Side-chain replacements in a minibinder against CbiX

The site on the bacterial cobalamin biosynthesis protein CbiX presents a binder with mixed chemistry. A helical stretch carries arginines and glutamates alongside a proline and alanines, while a neighbouring strand offers hydrophobic side chains and a polar backbone. A binder has to cover this surface while making up for the water it displaces from charged and polar groups. All structures and outcomes here are computed, and none is measured.

Target sequence: MQAFLLIDHGSRRKEANALLNDVVSQVKARIGEGAIVEPAHMEIAEPTIAQGFARCVEQGASIIVAHPFMLAPGRHVREDLPRLVAEAAESHQGVRFVLAGPLGTHHGVIDAVVERCGSALAAAQD

Starting binder, 90 residues: MKEKEINVKIKIFVTPEDDDSEDFAFVYLKNKMTKEEIREIISKKTVEEMLEYLEKNMPNFYFQAENEKLKEKAYKKFKKKLKKVLKKNE

Co-folded model of the target and the binder:
């Protein structure tokens, strides 16, 4: 059984951390009933990567896809995130993980930019 | 007398020399291992043979590479680090 672990930086701002929870909820809804999708933060906020990984395992995940929910993570994030996921996995024998890429210039991101800009333009023309 | 085990921890993250790419390779190993096990891994002639052995025998081993060039680069670095572990413990 597979799970998605969606990982951001973490923030002292509650609203920023709540955004990730909203993303998780929407991804679950898109996948459907029984989906295992959990948030995690690299630092500052809970759940941590270790906690989020454990929550996936508790729900029956045998393979966890760790996704940096970020447009373009910096070099330190790119290096630290794989290590943190690997460290989290140490406590869960028989559970594998795969590292997904960030959002980057995925066509979905580009579509969202076009839509957001178009909507703003339309509103200004009222 | 039981064969002495060495605590091995190796983390390798590689990117293309050009930082324009999101591509990477990642290797992680954290296991107690004997010198004989380390020599067995080093003796593998291909990255595929090495991965097969490690994935079967080492619970805290992870390897992911986004292309063949990065895979070979990570493989060479990983073997070099294992050889250093052997030398340090001779």
């Amino acid at each position: 059984m597979q799970a998605f672990l969606l990982i951001d930086h973490g923030s002292r701002r509650k609203e920023a951390n709540a955004l990730l929870n909203d993303v998780v909820s929407q991804v679950k809804a898109r996948i459907g009933e029984g989906a295992i999708v959990e948030p995690a933060h690299m630092e500052i906020a809970e759940p941590t990567i270790a906690q989020g990984f454990a929550r996936c395992v508790e729900q029956g995940a045998s393979i966890i896809v760790a996704h940096p929910f970020m447009l373009a993570p910096g070099r330190h994030v790119r290096e630290d995130l794989p290590r943190l996921v690997a460290e989290a996995a140490e406590s869960h024998q028989g559970v594998r993980f795969v590292l997904a890429g960030p959002l980057g210039t995925h066509h979905g991101v580009i579509d969202a930019v076009v839509e957001r800009c178009g909507s703003a333009l339309a509103a200004a023309q009222d | 007398m039981k064969e002495k085990e060495i605590n091995v921890k190796i983390k390798i993250f590689v990117t293309p020399e050009d930082d324009d790419s999101e591509d990477f390779a990642f290797v992680y190993l954290k296991n107690k291992m004997t010198k004989e096990e380390i020599r067995e891994i080093i003796s593998k002639k291909t990255v595929e043979e090495m991965l097969e052995y490690l994935e079967k025998n080492m619970p805290n081993f992870y390897f992911q590479a986004e292309n063949e060039k990065l895979k070979e680069k990570a493989y060479k670095k990983f073997k070099k680090k294992l050889k250093k572990v052997l030398k340090k413990n001779e």

The binder faces the site with three strands and their adjoining loops. Each trial makes one or more replacements in the reference, meaning the best design so far, and is compared with it. The starting binder is the first reference.

Trial 1 makes the replacement T15E, and predicted affinity holds about steady. The binder's T15 sits in a loop and only grazes target R78, whereas glutamate lies against that arginine and forms a salt bridge with it. The charges are complementary, but the attraction may be offset by the cost of desolvating and ordering flexible side chains. The reference is unchanged.

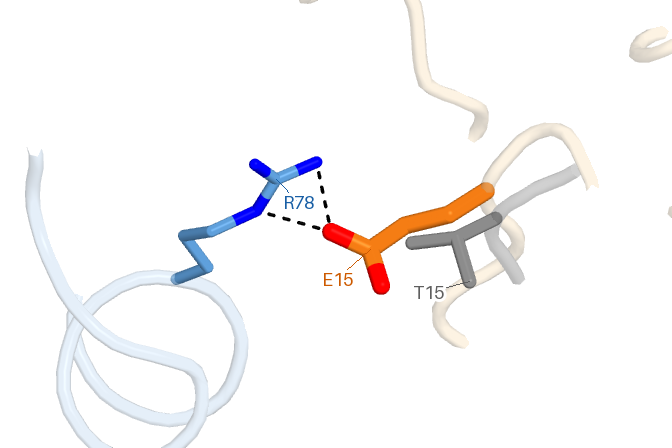
T15E beside target R78, with the old side chain in gray, the new one in orange and the target in blue. The close-ups each come from a single predicted structure, whose polar contacts are dashed; only those that persist from model to model count as bonds in the text.

Trial 2 sets Q64W against the reference, and its predicted binding is far inferior. Q64, on the binder's third strand, rests against target L99 and hydrogen bonds to its backbone. The tryptophan variant has no reliable bound arrangement, so its contacts are unknown. A plausible reading is that the bulky indole cannot reproduce the backbone bond made by a slender amide. Q64 stays.

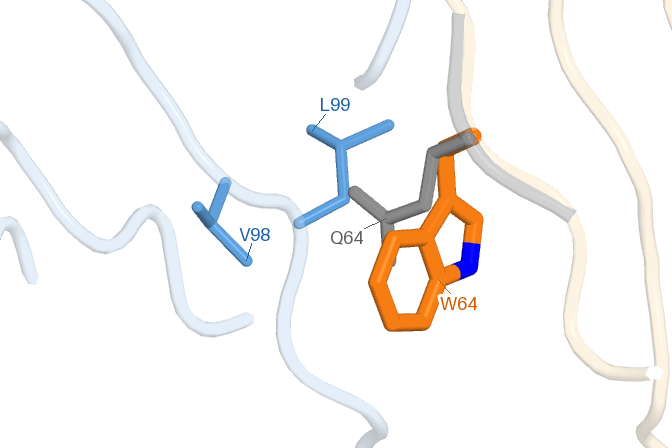
Q64W, with the variant laid onto the earlier design's pose, near target V98 and L99.

In trial 3, D23T/P59T is predicted to perform on par with the reference. Both are binder loop positions at the margin of the interface. Threonine at 23 brushes target R78 much as aspartate does, and threonine at 59 gives up the proline's faint contact with target Q93. Little appears to be gained or lost, and the pair is not carried forward.

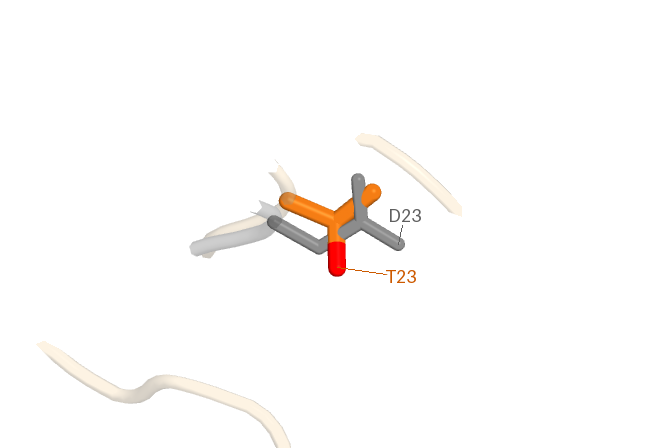
D23T, with no target residue close enough to be drawn.

Trial 4 tests Q64F, for which computed affinity declines steeply. The variant cannot be placed on the target with confidence. Phenylalanine is smaller than tryptophan, but its side chain has no means of hydrogen bonding to the backbone of target L99. This suggests that hydrophobic surface is a poor substitute for that polar contact, even beside a leucine.

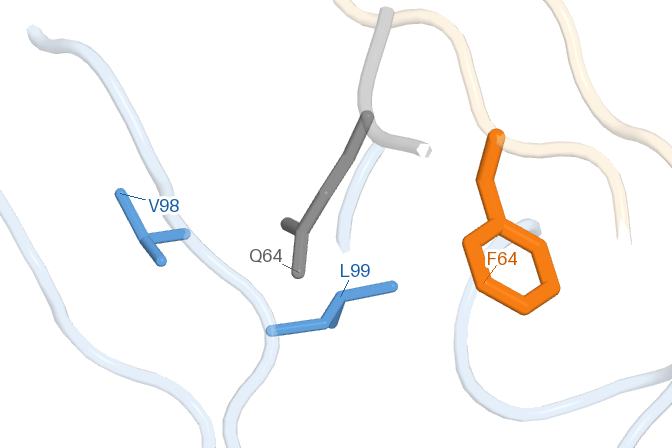
Q64F near target V98 and L99.

Trial 5 compares F24W with the reference and finds its modelled binding inferior. The binder's F24 reaches from a loop to lie against target L99, a natural pairing of nonpolar groups. With tryptophan the binding mode becomes uncertain. The larger ring may fit less well, though there are no dependable contacts to confirm it. F24 is retained.

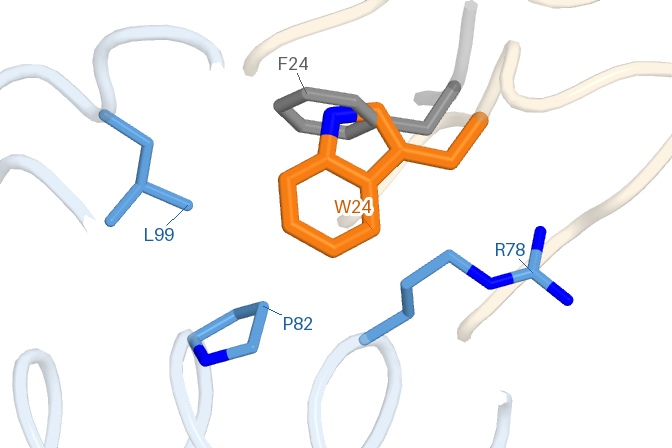
F24W with target R78, P82 and L99.

In trial 6, Y62F is predicted to perform better than the reference. Tyrosine on the binder's third strand contacts target A89 and F97, and phenylalanine keeps these partners while also reaching target A86. The replacement removes only a hydroxyl, which may let the ring settle more closely onto this nonpolar patch in the present background. Y62F is carried forward into the new reference.

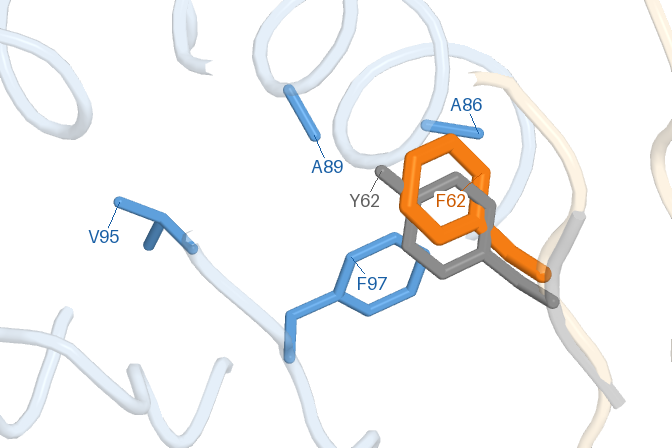
Y62F among target A86, A89, V95 and F97.

Trial 7 introduces F13I/F24D, and predicted affinity falls sharply. In the reference, F13 on the binder's first strand covers target R78, E79 and P82, while binder F24 meets target L99. No trustworthy complex emerges for the variant. Isoleucine lacks the flat face of a ring, and aspartate brings charge to a hydrophobic contact, so either or both could be responsible. Neither is kept.

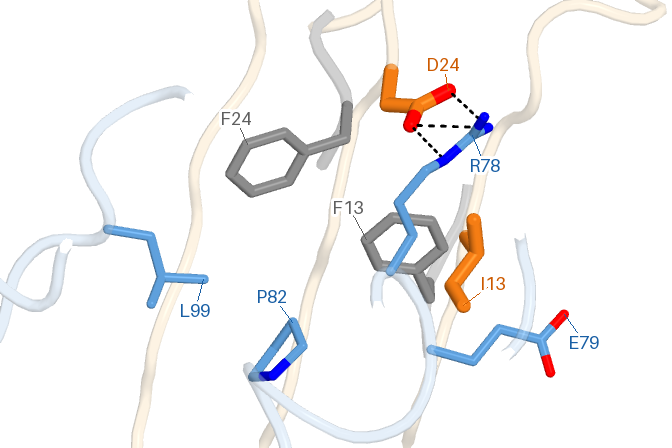
F13I/F24D with target R78, E79, P82 and L99.

Trial 8 weighs F26Y against the reference, and its computed binding is much weaker. F26 lies on the binder's second strand, in the middle of the interface, touching target P82, R83, A86 and L99. Adding a hydroxyl leaves the binder without a well-defined placement. The likely difficulty is that a closely fitted, largely nonpolar spot offers the hydroxyl neither room nor a partner. F26 remains.

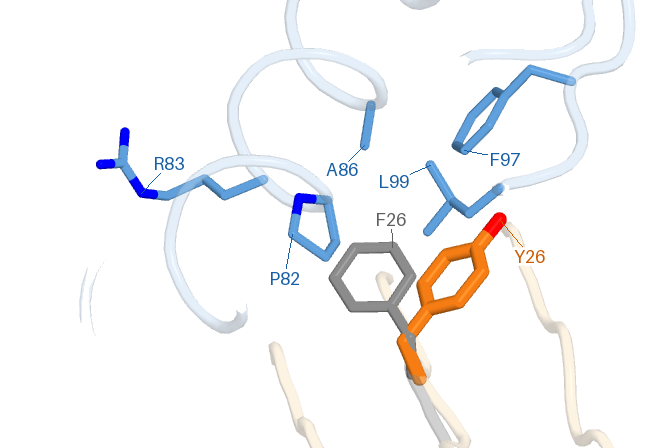
F26Y among target P82, R83, A86, F97 and L99.

In trial 9, P59L is expected to bind worse than the reference. Leucine in this binder loop makes real contact with target Q93, which proline only skims, so the contacts do not explain the decline. Loss of proline's rigidity is also a doubtful explanation, since threonine is tolerated here as part of trial 3. An added contact need not be an advantage, and P59 stays.

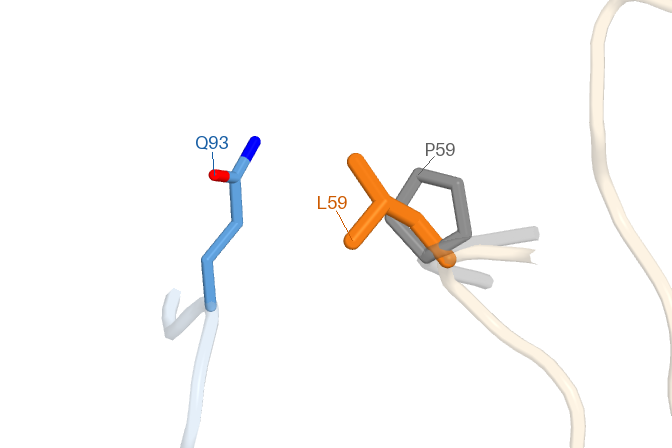
P59L beside target Q93.

Trial 10 makes the replacement K11F, and predicted affinity improves. Lysine on the binder's first strand lies against target R83, placing like charges close together. Phenylalanine keeps contact with that arginine and extends across target E79 and P82. Nearby, binder F26 gains target F97 and loses target R83 and A86. The benefit probably combines relief of repulsion with a ring that covers the proline and the aliphatic stems of the charged residues. The reference now carries K11F/Y62F.

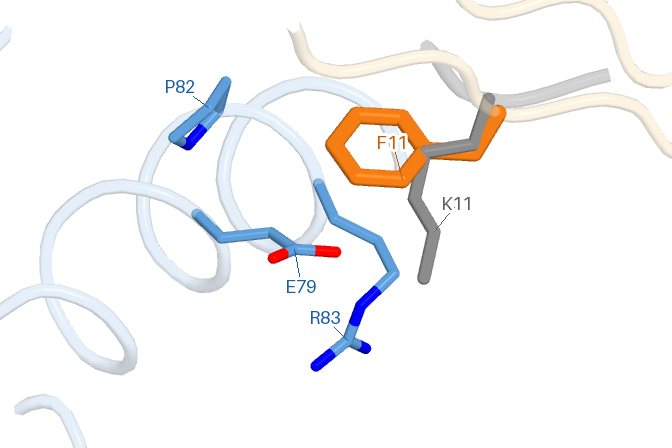
K11F with target E79, P82 and R83.

Trial 11 sets F26L against this reference, and its modelled binding is far inferior. The binder's phenylalanine spans target P82, F97 and L99, linking helix and strand, but leucine reaches only F97. Binder F11 also loses target E79. A new salt bridge from binder K9 to target E87 and a contact from binder E22 to target P102 do not make up the difference. Position 26 seems to need the ring's shape as well as its hydrophobicity, and it stays phenylalanine.

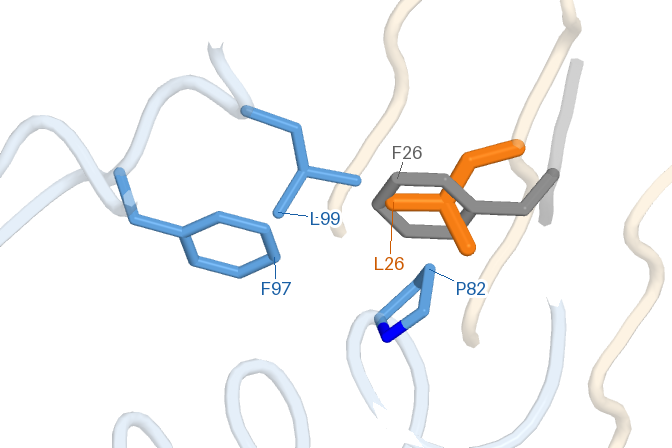
F26L with target P82, F97 and L99.

In trial 12, F62Y is predicted to perform about as well as the reference. The restored tyrosine now touches target A86, A89 and F97, just as phenylalanine does, and also hydrogen bonds to the backbone of target A89. That bond may repay the cost of desolvating the hydroxyl. The advantage seen in trial 6 therefore appears to depend on background, as it is not evident with F11 in the binder. The reference keeps F62.

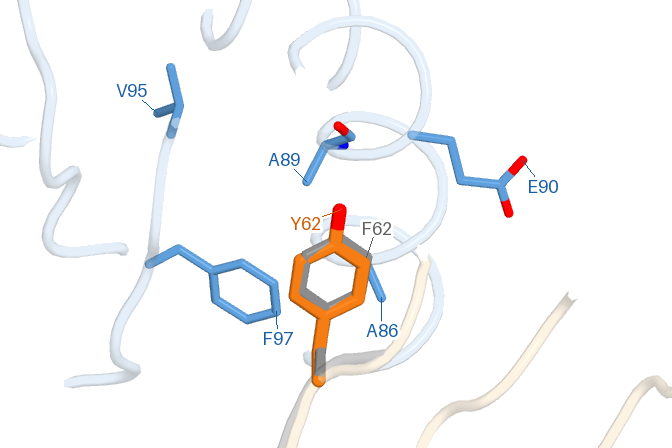
F62Y among target A86, A89, E90, V95 and F97.

Trial 13 tests Y28P, for which computed affinity drops greatly. Y28, on the binder's second strand, lies along target A86, E87 and E90 and hydrogen bonds to E90. The proline variant yields no convincing docked structure. Proline removes both ring and hydroxyl, and its constrained backbone, lacking an amide hydrogen, may also disturb the strand itself. Y28 is retained.

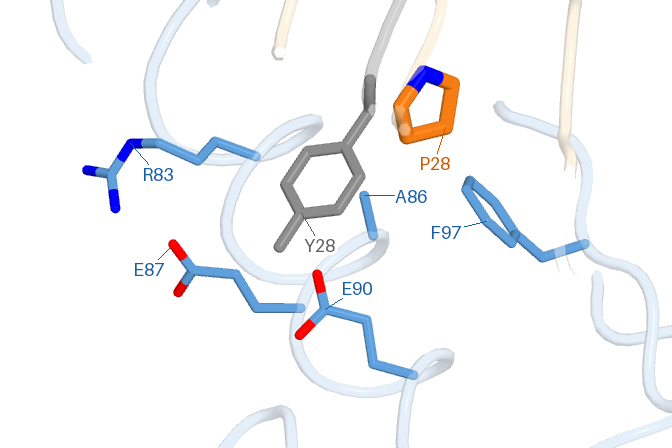
Y28P with target R83, A86, E87, E90 and F97.

Trial 14 compares T15E/F63Y with the reference and finds its predicted binding superior. Where the binder's threonine hardly reaches target R78, glutamate forms salt bridges with target R75 and R78. Position 63, on the binder's third strand, has no persistent target contact as either residue. Elsewhere, target R78 loses its salt bridge to binder E22 and its backbone hydrogen bonds with binder E22 and D23, while E22 comes to rest on target P102.

The new salt bridges are a tempting explanation, but T15E alone makes little difference in trial 1, on an earlier background, and F63Y could act indirectly through the binder's fold. The gain can be assigned only to the pair, and both replacements enter the reference.

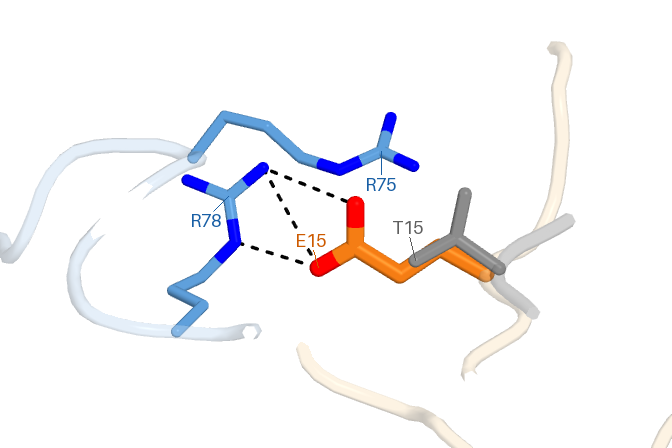
T15E with target R75 and R78.

In trial 15, F13W is expected to perform far worse than the reference. Tryptophan on the binder's first strand meets the same target residues as phenylalanine, namely R78, E79 and P82, while binder Q64 loses contact with target V98. The larger ring may shift the binder on the site, but these modest changes do not account for so large a decline. F13 stays.

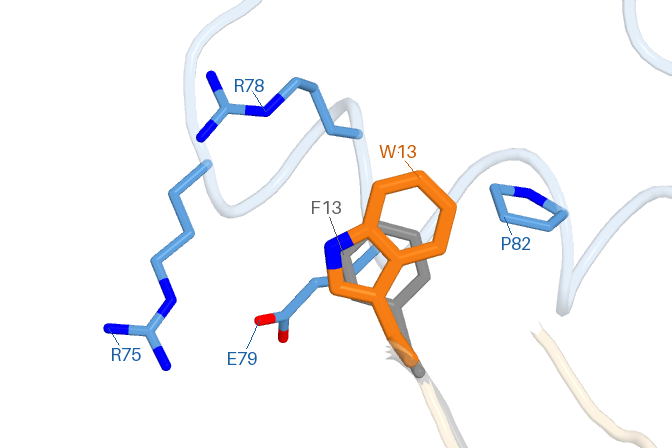
F13W among target R75, R78, E79 and P82.

Trial 16 introduces Y28L, and predicted affinity declines heavily. Leucine touches target R83 and A86 but gives up the tyrosine's contacts with target E87 and E90, including the hydrogen bond. Binder F13 also comes away from target P82. Because leucine, unlike proline, is generally comfortable in a strand, this result points more directly to the value of tyrosine's reach and polar tip. The reference is unchanged.

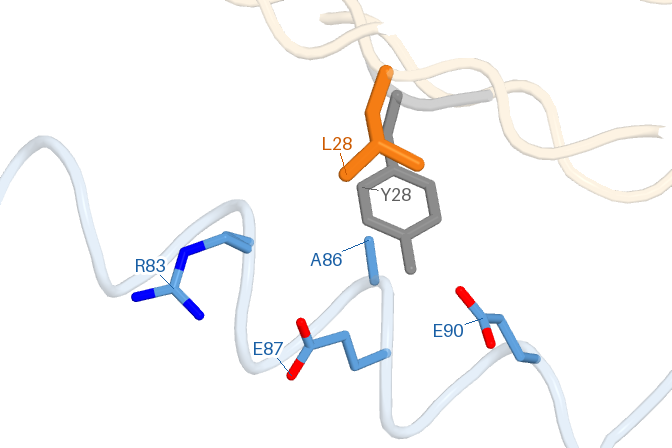
Y28L with target R83, A86, E87 and E90.

Trial 17 weighs Q64Y against the reference, and its computed binding is much poorer. The binder's glutamine lies against target V98 and L99 and bonds to the L99 backbone, whereas tyrosine makes no lasting contact with the target. Its hydroxyl can form hydrogen bonds in principle, but is presumably held in an unsuitable place by the rigid ring. As with tryptophan and phenylalanine here, the replacement is dropped.

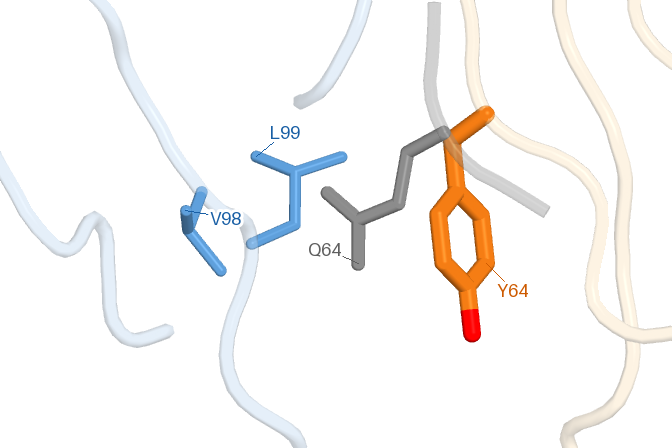
Q64Y near target V98 and L99.

In trial 18, F26Q is predicted to perform far worse than the reference. The binder loses the ring that covers target P82, F97 and L99, and its position on the target becomes unclear. A flexible, polar amide probably suits this nonpolar surface poorly. Together with the tyrosine and leucine variants, this suggests narrow limits on both shape and polarity, and F26 is kept.

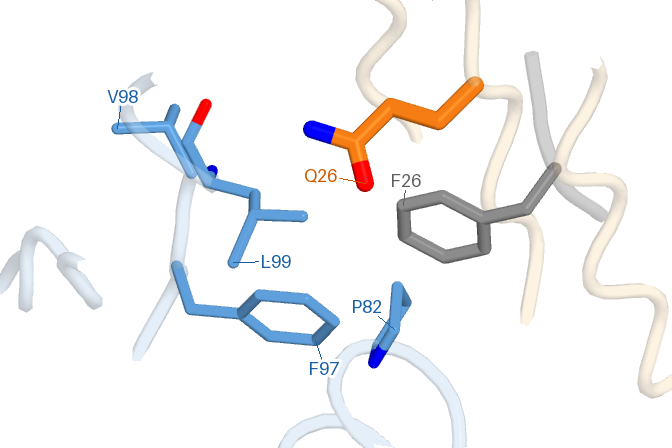
F26Q among target P82, F97, V98 and L99.

Trial 19 tests F11D/F24W, for which modelled affinity falls steeply. Aspartate at binder position 11 forms a salt bridge with target R83 but no longer covers target E79 and P82. Tryptophan at 24 still meets target L99, while binder E22 and Q64 lose target P102 and V98, respectively. F24W is already unfavorable alone in trial 5, so the loss cannot be attributed to aspartate alone. The new salt bridge does not rescue the pair, and neither replacement is kept.

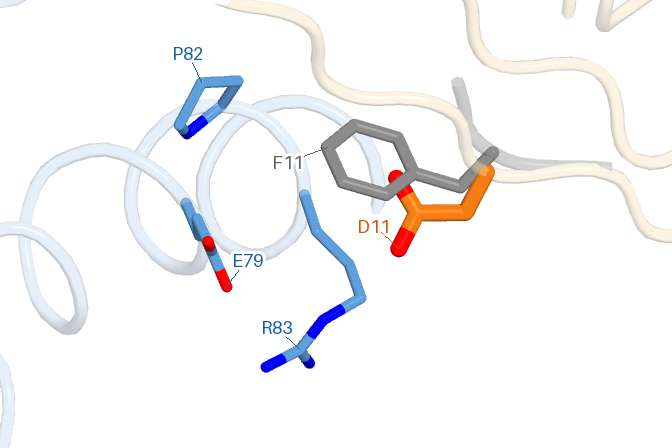
F11D with target E79, P82 and R83.

The best design overall is the reference set in trial 14, which carries K11F/T15E/Y62F/F63Y. Its predicted binding is far better than that of the starting binder, and its interface is modelled with confidence.

Final sequence: MKEKEINVKIFIFVEPEDDDSEDFAFVYLKNKMTKEEIREIISKKTVEEMLEYLEKNMPNFFYQAENEKLKEKAYKKFKKKLKKVLKKNE

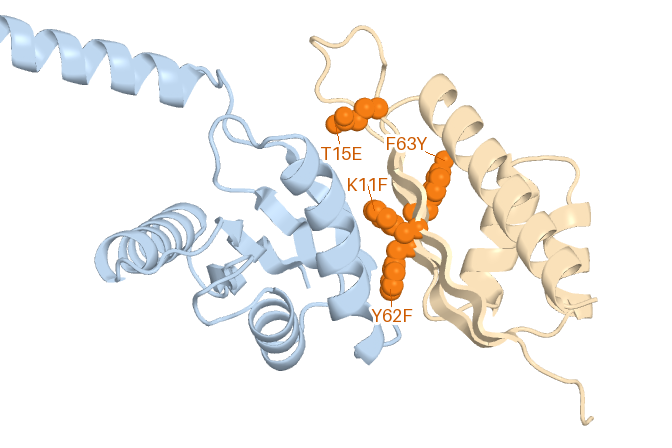
The whole final complex, with the target in pale blue, the binder in pale orange and the side chains that differ from the start as orange spheres.

Against this target, the predictions favor a closely fitted aromatic face bordered by specific polar contacts. Phenylalanines at binder positions 11 and 13 cover the target helix around P82, another at 26 spans target P82, F97 and L99, and one at 24 also rests on L99. Binder position 62 takes phenylalanine over target A86, A89 and F97, with tyrosine comparable once F11 is present. Tyrosine is favored at 28, bonding to target E90, and glutamine at 64, bonding to the backbone of target L99. At the edges, binder E15 pairs with target R75 and R78, with a benefit seen only together with F63Y, and binder K30 pairs with target E90, though no trial tests its contribution.

The predictions disfavor lysine at binder position 11 beside target R83, tryptophan at 13 or 24, leucine at 59, aromatic rings at 64, and every replacement tried for F26 or Y28. Across these variants, extra bulk or an added salt bridge does not compensate for disturbing the fit of the central side chains.